# Nanobody design against bacterial 2-amino-3-ketobutyrate coenzyme A ligase

Target sequence: MRQRSRPYLFSNTLAPAVAAGSIKAIELIENDTFLRDKLFENTKLFASLISDIGLEAEFKGSPIIPIMLYDEHKAVKMARLMYESGVYVVAFSYPVVPKGKARIRTQMSAALSTDDIRFVVEKFKEAKAKM

Starting nanobody, numbered sequentially rather than by an antibody scheme: QVQLQESGGGLVQAGGSLKLSCTASGLTSGRPAMGWFRQIARKKREFVASISDSGSIINYLDSVKGRFIISRDDAKNTLYLQMNSLKPEDTAVYYCAALVSLRDDSGPYNQLYWGQGTQVTVSS

Co-folded model of the target and the binder:
């Protein structure tokens, strides 16, 4: 698995079609079922693995998975630790979300392999231990 | 590098059964999502069935649901399509497809690979 050449991007700023990754437009049209299913499975796997390490995440059928930390300072610290480990995530806190409802909002992509997802979750586990 | 090789096509009478196989080689990054498509003469290629990389999501074209069964044997890197209760309208070239996760300098991406196709002909 690639270790240091490129950060993993988990920002939720991308539209779902763009979040399908580097799929060429023609292949995207012809393989919509494959991409939809892969996005769904990636999202379900991510939410499950995050819960297994003791962080609060819920899969609701959307590729956007909030990891609830509630406390703004915790959300910011975890996002920083994740960035230092090579995974870019964004903390959301007041006023973007209600006070006391701070979170790291992730967005899955069909382009991620299962290994990519496991790598990101391992980094969350490491960050949690440093909290 | 990734190659898909279909087999099992042929001529069969209406009501009969046929089992297609697709063996994948050159896989370097785990299990791909896989599926079957078909090309009926003078029509666009249409989706038939798919199975996700984990095997937990299976989809079928409505007209084949209940008659076709997709499955995979990961130890053999082989995808199957069991086709039962075949009808003349199932006559087509059947293609195996695999969606493979790859990486390049721009990051991860998916690449769709196709086999060469196998002819299925259902006589009335």
């Amino acid at each position: 698995m690639r270790q240091r050449s490129r950060p993993y991007l988990f920002s939720n700023t991308l539209a779902p079609a763009v979040a399908a990754g580097s799929i060429k437009a023609i292949e995207l049209i012809e393989n919509d079922t494959f991409l939809r299913d892969k996005l769904f499975e990636n999202t379900k796997l991510f939410a499950s693995l995050i819960s297994d390490i003791g962080l609060e995440a819920e899969f609701k059928g959307s590729p956007i998975i909030p990891i609830m930390l509630y406390d703004e300072h915790k959300a910011v610290k975890m996002a920083r630790l994740m960035y230092e480990s090579g995974v870019y995530v964004v903390a959301f806190s007041y006023p973007v979300v209600p006070k006391g409802k701070a979170r790291i909002r992730t967005q899955m992509s069909a382009a991620l392999s299962t290994d990519d997802i496991r790598f990101v979750v391992e980094k969350f586990k490491e960050a949690k231990a440093k909290m | 590098q990734v190659q898909l090789q279909e087999s099992g096509g042929g001529l069969v009478q209406a009501g009969g059964s046929l089992k297609l196989s697709c063996t994948a080689s050159g896989l370097t990054s785990g299990r791909p999502a896989m599926g079957w498509f078909r090309q009926i003469a003078r029509k666009k290629r249409e989706f038939v069935a798919s199975i996700s990389d984990s095997g937990s999501i299976i989809n079928y074209l409505d007209s084949v649901k209940g008659r076709f069964i997709i499955s995979r044997d990961d130890a053999k890197n082989t995808l199957y399509l069991q086709m039962n209760s075949l009808k003349p309208e199932d006559t087509a070239v059947y293609y195996c497809a695999a969606l493979v996760s790859l990486r390049d300098d721009s990051g991860p991406y998916n690449q769709l690979y196709w086999g060469q196709g196998t002819q299925v002909t259902v006589s009335s």

Every structure and outcome here comes from computational prediction, and nothing has been measured in the lab.

## Target F34 and the CDR3 loop

Trial 1 makes G35L+S106T in the binder, and predicted binding is reduced. G35 in CDR1 only grazes target F34, as S106 in CDR3 does target R6. The variant has no reliable placement, so its contacts cannot be read. Leucine may need room that glycine did not, but either substitution could be responsible. The starting design remains the current lead.

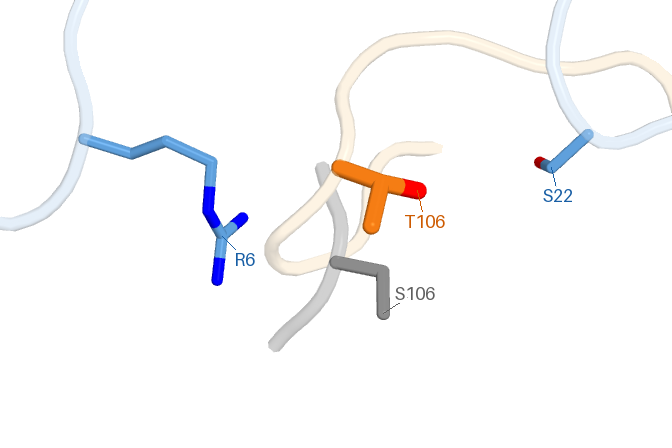
S106T near target R6 and S22, overlaid on the earlier design's pose, with the old side chain gray, the new one orange and target residues blue. Here and below, any dashes link polar atoms that lie close in one sampled model; the description keeps to bonds found in a majority of the models.

In trial 2, L99S+S101N in CDR3 is predicted to be advantageous and becomes the current lead. S99 packs against target F34 just as leucine did. N101 keeps the packing on target S113, and its longer amide side chain adds a hydrogen bond to the backbone of target A111. That bond may outweigh the loss of one between binder D105 and target R6, though the two substitutions cannot be credited separately.

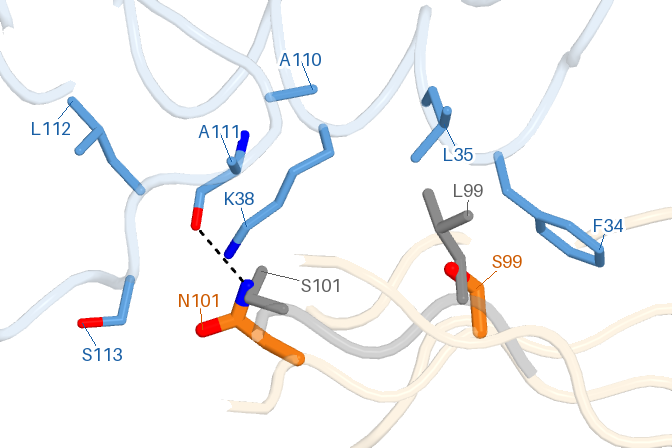
S101N and L99S with target F34, A111, S113 and neighboring residues.

With R103G+D104E, trial 3 sharply reduces predicted binding. In the current lead, R103 forms a salt bridge with target D116, despite lying near the like-charged target R6, and D104 pairs with target R4. No dependable pose emerges for the variant. Glutamate retains the charge at 104, whereas glycine removes the charge at 103 and loosens the loop, making R103G the likelier cause.

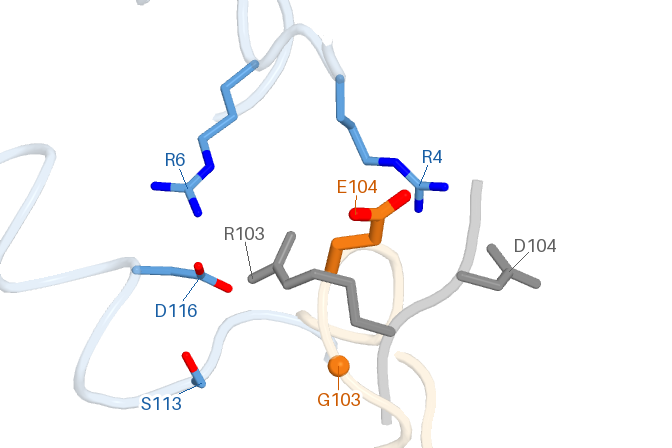
D104E and R103G overlaid on the earlier design's pose, with target R4, R6, S113 and D116.

Trial 4 combines I57T+N59D+G107R+N110D and is predicted to be severely damaging, leaving the complex uncertain. In CDR2, I57 packs on target D37, F40 and E41, while N59 lies against target T33 and hydrogen-bonds to D37. In CDR3, N110 contacts target L35 and bonds to the backbone of target A110, and G107 has no stable partner. Aspartate cannot donate hydrogen bonds as asparagine does, and at 59 it would face another acid. Both are plausible costs, but neither is isolated.

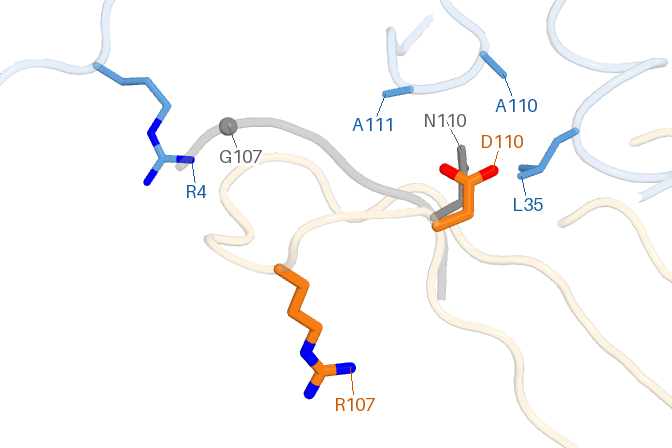
N110D and G107R overlaid on the earlier design's pose, with target R4, L35, A110 and A111.

## Around target E41 and A111

Trial 5 tests S54R alone, and predicted binding is reduced. The CDR2 serine hydrogen-bonds to target E41. Arginine packs against E41, forms a salt bridge with it and reaches target N42 and T114, but the binder also shifts position. These attractive local contacts do not explain the loss; the shift may worsen the fit elsewhere.

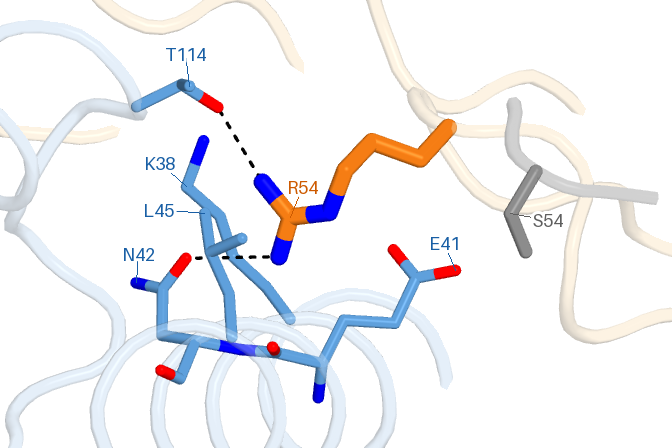
S54R with target K38, E41, N42, L45 and T114.

G107D+Y109Q, in trial 6, greatly reduces predicted binding and yields no trustworthy pose. Neither CDR3 residue does much directly in the current lead: G107 has no persistent contact, and Y109 only brushes target A111. Contacts therefore offer little explanation, although the glycine or the aromatic ring may help shape the loop.

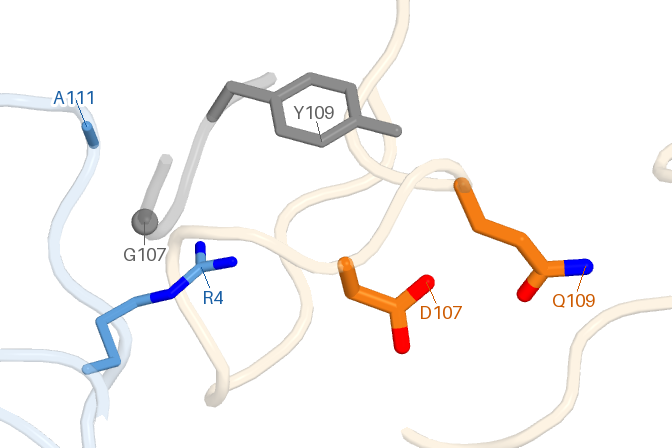
Y109Q and G107D overlaid on the earlier design's pose, with target R4 and A111.

Trial 7 introduces A33I+S54G+I57Y+S106D, which is predicted to be highly damaging. The variant cannot be placed with confidence. It enlarges A33, which rests on target F34, and I57, which rests on target D37, F40 and E41, while removing the hydroxyl that links S54 to E41. S106 has no steady contact to lose. Crowding and the missing hydrogen bond could both contribute.

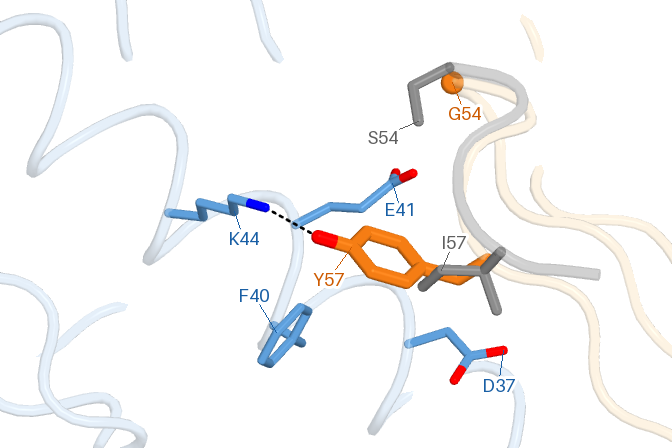
I57Y and S54G with target D37, F40, E41 and K44.

For D53E in trial 8, predicted binding is improved, and the variant becomes the current lead. The CDR2 aspartate forms a salt bridge with target K38 but sits close to the acidic target E41. Glutamate keeps the bridge, adds packing on K38 and no longer shows that like-charge approach. Its extra methylene probably positions the charge better. Elsewhere, binder S99 gains a hydrogen bond to target N31, and binder L112 gains packing on target E30.

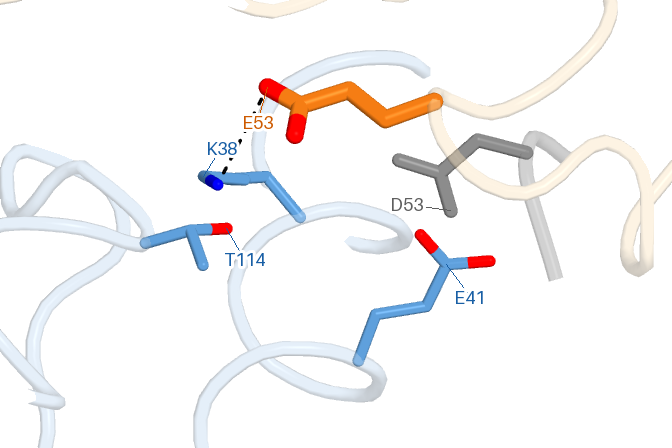
D53E with target K38, E41 and T114.

Trial 9 makes R31P+A33P+S54R+D104S. The set is predicted to be advantageous and is carried forward as the current lead. P33 packs on target F34 as alanine did, and positions 31 and 104 have no stable contact before or after. R54 keeps the serine's backbone hydrogen bond to target E41, adds packing and a salt bridge there, and bonds to target N42 and T114.

Binder S56, R103 and N110 gain hydrogen bonds to target E41, S113 and K38, respectively, while binder E53, I57 and N101 lose some packing. Since S54R was damaging alone in trial 5, the gain cannot simply be assigned to it. The prolines may stiffen CDR1 usefully, or E53 may give the arginine a better setting.

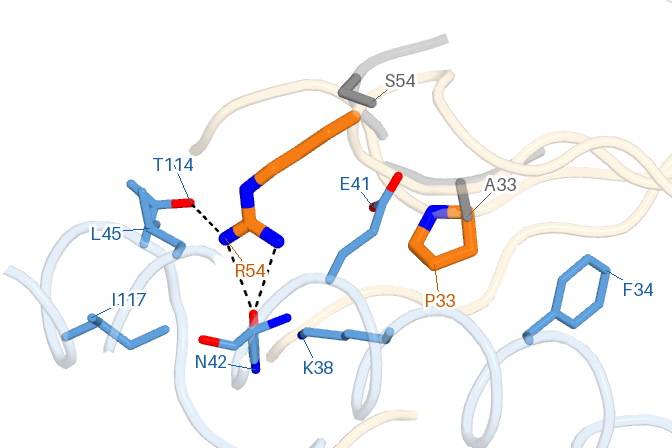
S54R and A33P with target F34, K38, E41, N42, L45, T114 and I117.

In trial 10, R54T+S56D leaves predicted binding essentially unchanged and is not adopted. T54 still packs on and hydrogen-bonds to target E41, but lacks the salt bridge and the reach to target N42 and T114. D56 trades the serine's hydrogen bonds to E41 for a like-charge approach. Binder R103 and N110 lose their recently gained bonds, while I57 and N101 recover packing, which may compensate. Arginine at 54 appears dispensable.

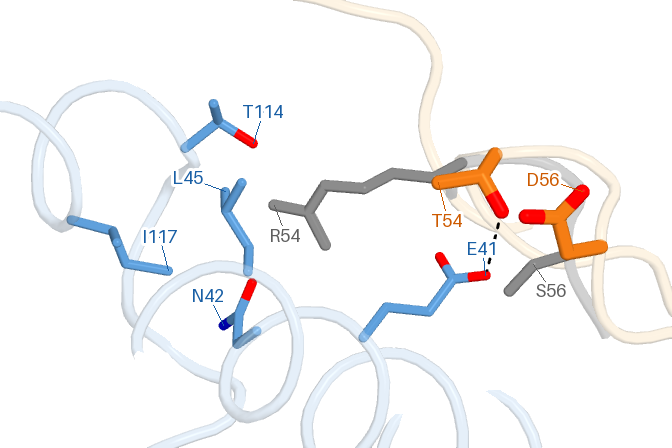
R54T and S56D with target E41, N42, L45, T114 and I117.

S56T, the substitution in trial 11, is predicted to be tolerated, and the current lead stands. Threonine keeps the hydroxyl and reproduces the serine's hydrogen bonds to target E41, with no new contact from its methyl group. Binder R103 loses its bond to target S113 at no evident cost.

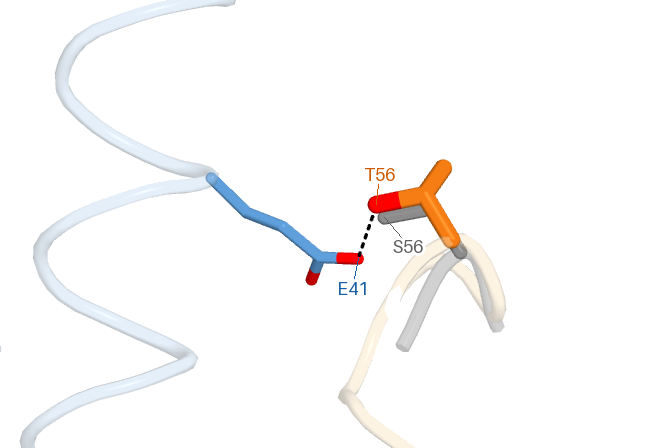
S56T beside target E41.

## The surface of target E30, N31 and F34

Trial 12 makes S99N in CDR3, and predicted binding is reduced. Asparagine hydrogen-bonds to target N31 and packs on target F34, just as serine does. The losses lie elsewhere: binder L112 leaves target E30, and binder R103 loses its bond to target S113. The latter was harmless in trial 11, so the likelier inference is that a larger residue at 99 disturbs neighboring packing.

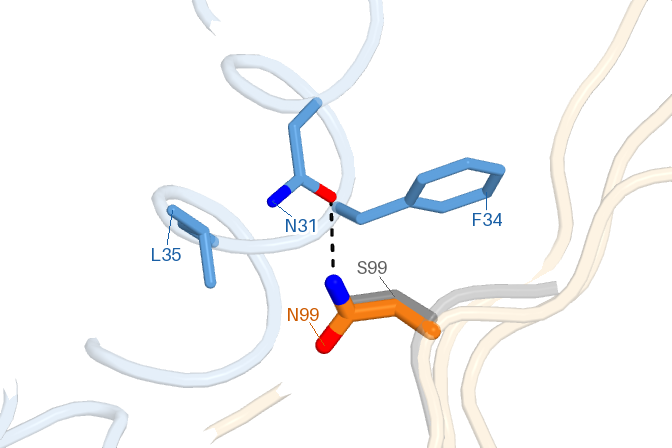
S99N with target N31, F34 and L35.

Y109I+L112F in trial 13 is predicted to be damaging. Binder F112 covers target E30, N31 and F34 as leucine did, and I109 loses the tyrosine's faint contact with target A111. The pose shifts: binder A97 leaves F34, N101 switches its bond from the backbone of target A111 to A110, and R103 loses target S113. Binder E53 and R54 gain packing on target K38 and L45, evidently too little to compensate. The larger ring may push the binder aside, but Y109I could also matter.

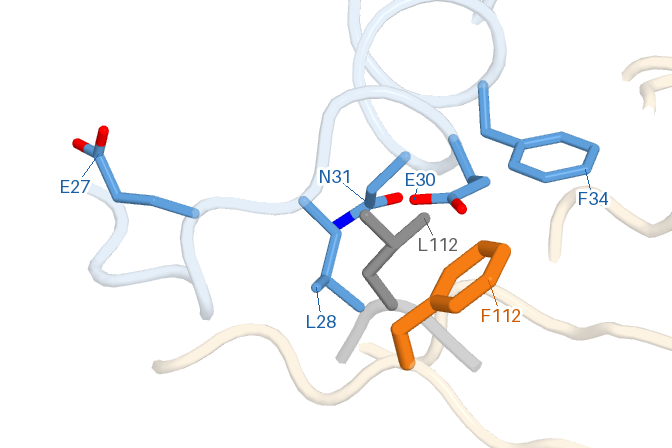
L112F with target E27, L28, E30, N31 and F34.

Trial 14 brings together S50Y+S56G+A97G+P108T, and predicted binding is strongly reduced, with no credible pose. Binder S50 and A97 both pack on target F34, S56 bonds to target E41, and P108 rests on target A111. Tyrosine may overfill the space beside F34, while the glycines remove contacting side chains and threonine releases the proline's constraint on CDR3. Their individual effects are unknown.

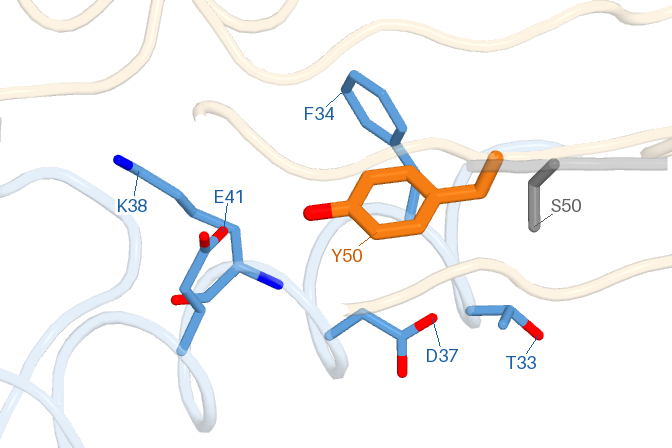
S50Y with target T33, F34, D37, K38 and E41.

## Binder position 35 and the charged contacts

In trial 15, G35F+E53Y+R54H+I57Y is predicted to be very damaging, and the binder's placement becomes uncertain. Phenylalanine adds a ring where glycine just meets target F34. The CDR2 substitutions remove the charge that pairs E53 with target K38, shorten the reach of R54 around target E41, and replace I57 on target D37 and F40. Four rings may simply be too bulky for this surface.

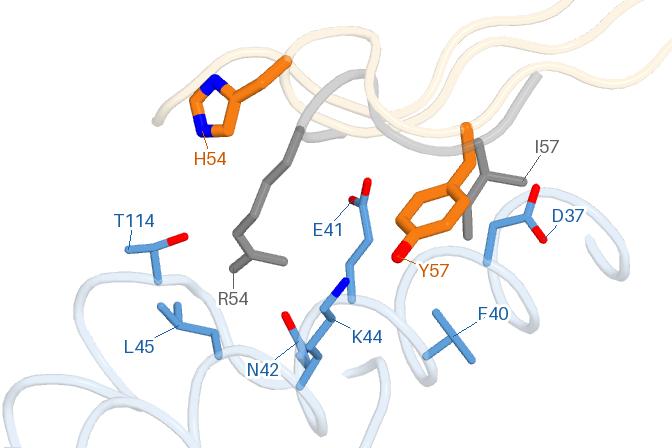
I57Y and R54H overlaid on the earlier design's pose, with target D37, F40, E41 and nearby residues.

Trial 16, G35I+R54D, also greatly reduces predicted binding and gives no reliable complex. Aspartate would put a negative charge where arginine pairs with target E41, and isoleucine would add a branched side chain near target F34. Repulsion and crowding are both plausible. Trial 10 suggests that merely losing the arginine is not enough to explain the drop.

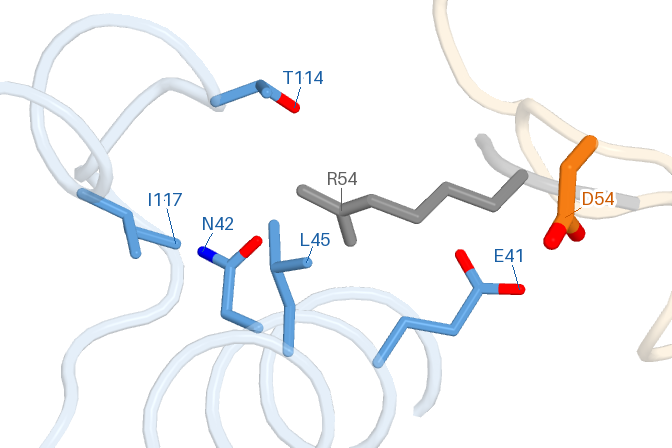
R54D overlaid on the earlier design's pose, with target E41, N42, L45, T114 and I117.

With G35T+R103L in trial 17, predicted binding is again sharply reduced and the pose is unresolved. Leucine can supply neither the salt bridge from R103 to target D116 nor its hydrogen bond to target S113. Threonine adds bulk at the glycine's slight contact with target F34. Both positions have appeared in earlier losses, so either could be responsible.

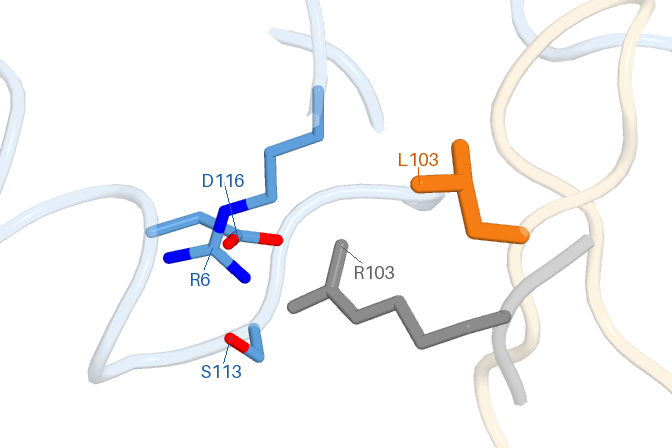
R103L overlaid on the earlier design's pose, with target R6, S113 and D116.

## The resulting design

The best design is the trial 9 variant, carrying R31P+A33P+D53E+S54R+L99S+S101N+D104S. Its predicted binding is greatly improved over the start, although confidence in the modelled interface is only moderate.

Final sequence: QVQLQESGGGLVQAGGSLKLSCTASGLTSGPPPMGWFRQIARKKREFVASISERGSIINYLDSVKGRFIISRDDAKNTLYLQMNSLKPEDTAVYYCAASVNLRSDSGPYNQLYWGQGTQVTVSS

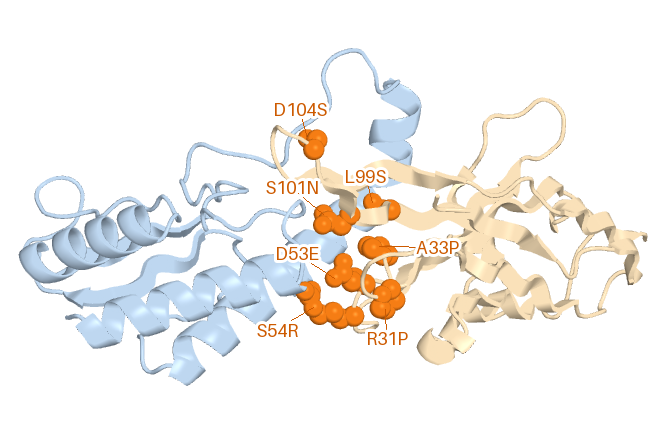
The whole final complex, with the target pale blue, the binder pale orange and side chains that differ from the start as orange spheres.

## What this target wants

The predictions favor a close fit around target F34, supplied by binder P33, F37, S50, A97, S99 and L112. Compact side chains seem to suit this patch, and serine outperforms asparagine at 99. Binder framework residues F37, R45 and W114 also meet the adjoining target E30, with R45 forming a salt bridge. Glycine is the safest choice at binder position 35: every replacement accompanies a loss, though none is tested alone.

In CDR2, the clearest predicted preference is glutamate over aspartate at 53, facing target K38. Target E41 takes hydrogen bonds from binder positions 52, 54 and 56. Serine or threonine serves at 56, while the value of arginine at 54 depends on the surrounding design. Binder I57 and N59, which cover target D37 and F40 with aliphatic packing and a hydrogen bond, are worth retaining.

In CDR3, the predictions favor asparagines at 101 and 110, bonding to the backbone of target A111 and A110, and arginine at 103, opposite target D116. They argue against added bulk around target F34, aromatic residues across CDR2, an acid at 54 and loss of the charge at 103. These cautions come from combined substitutions, so they are less certain than the isolated results at 53 and 99.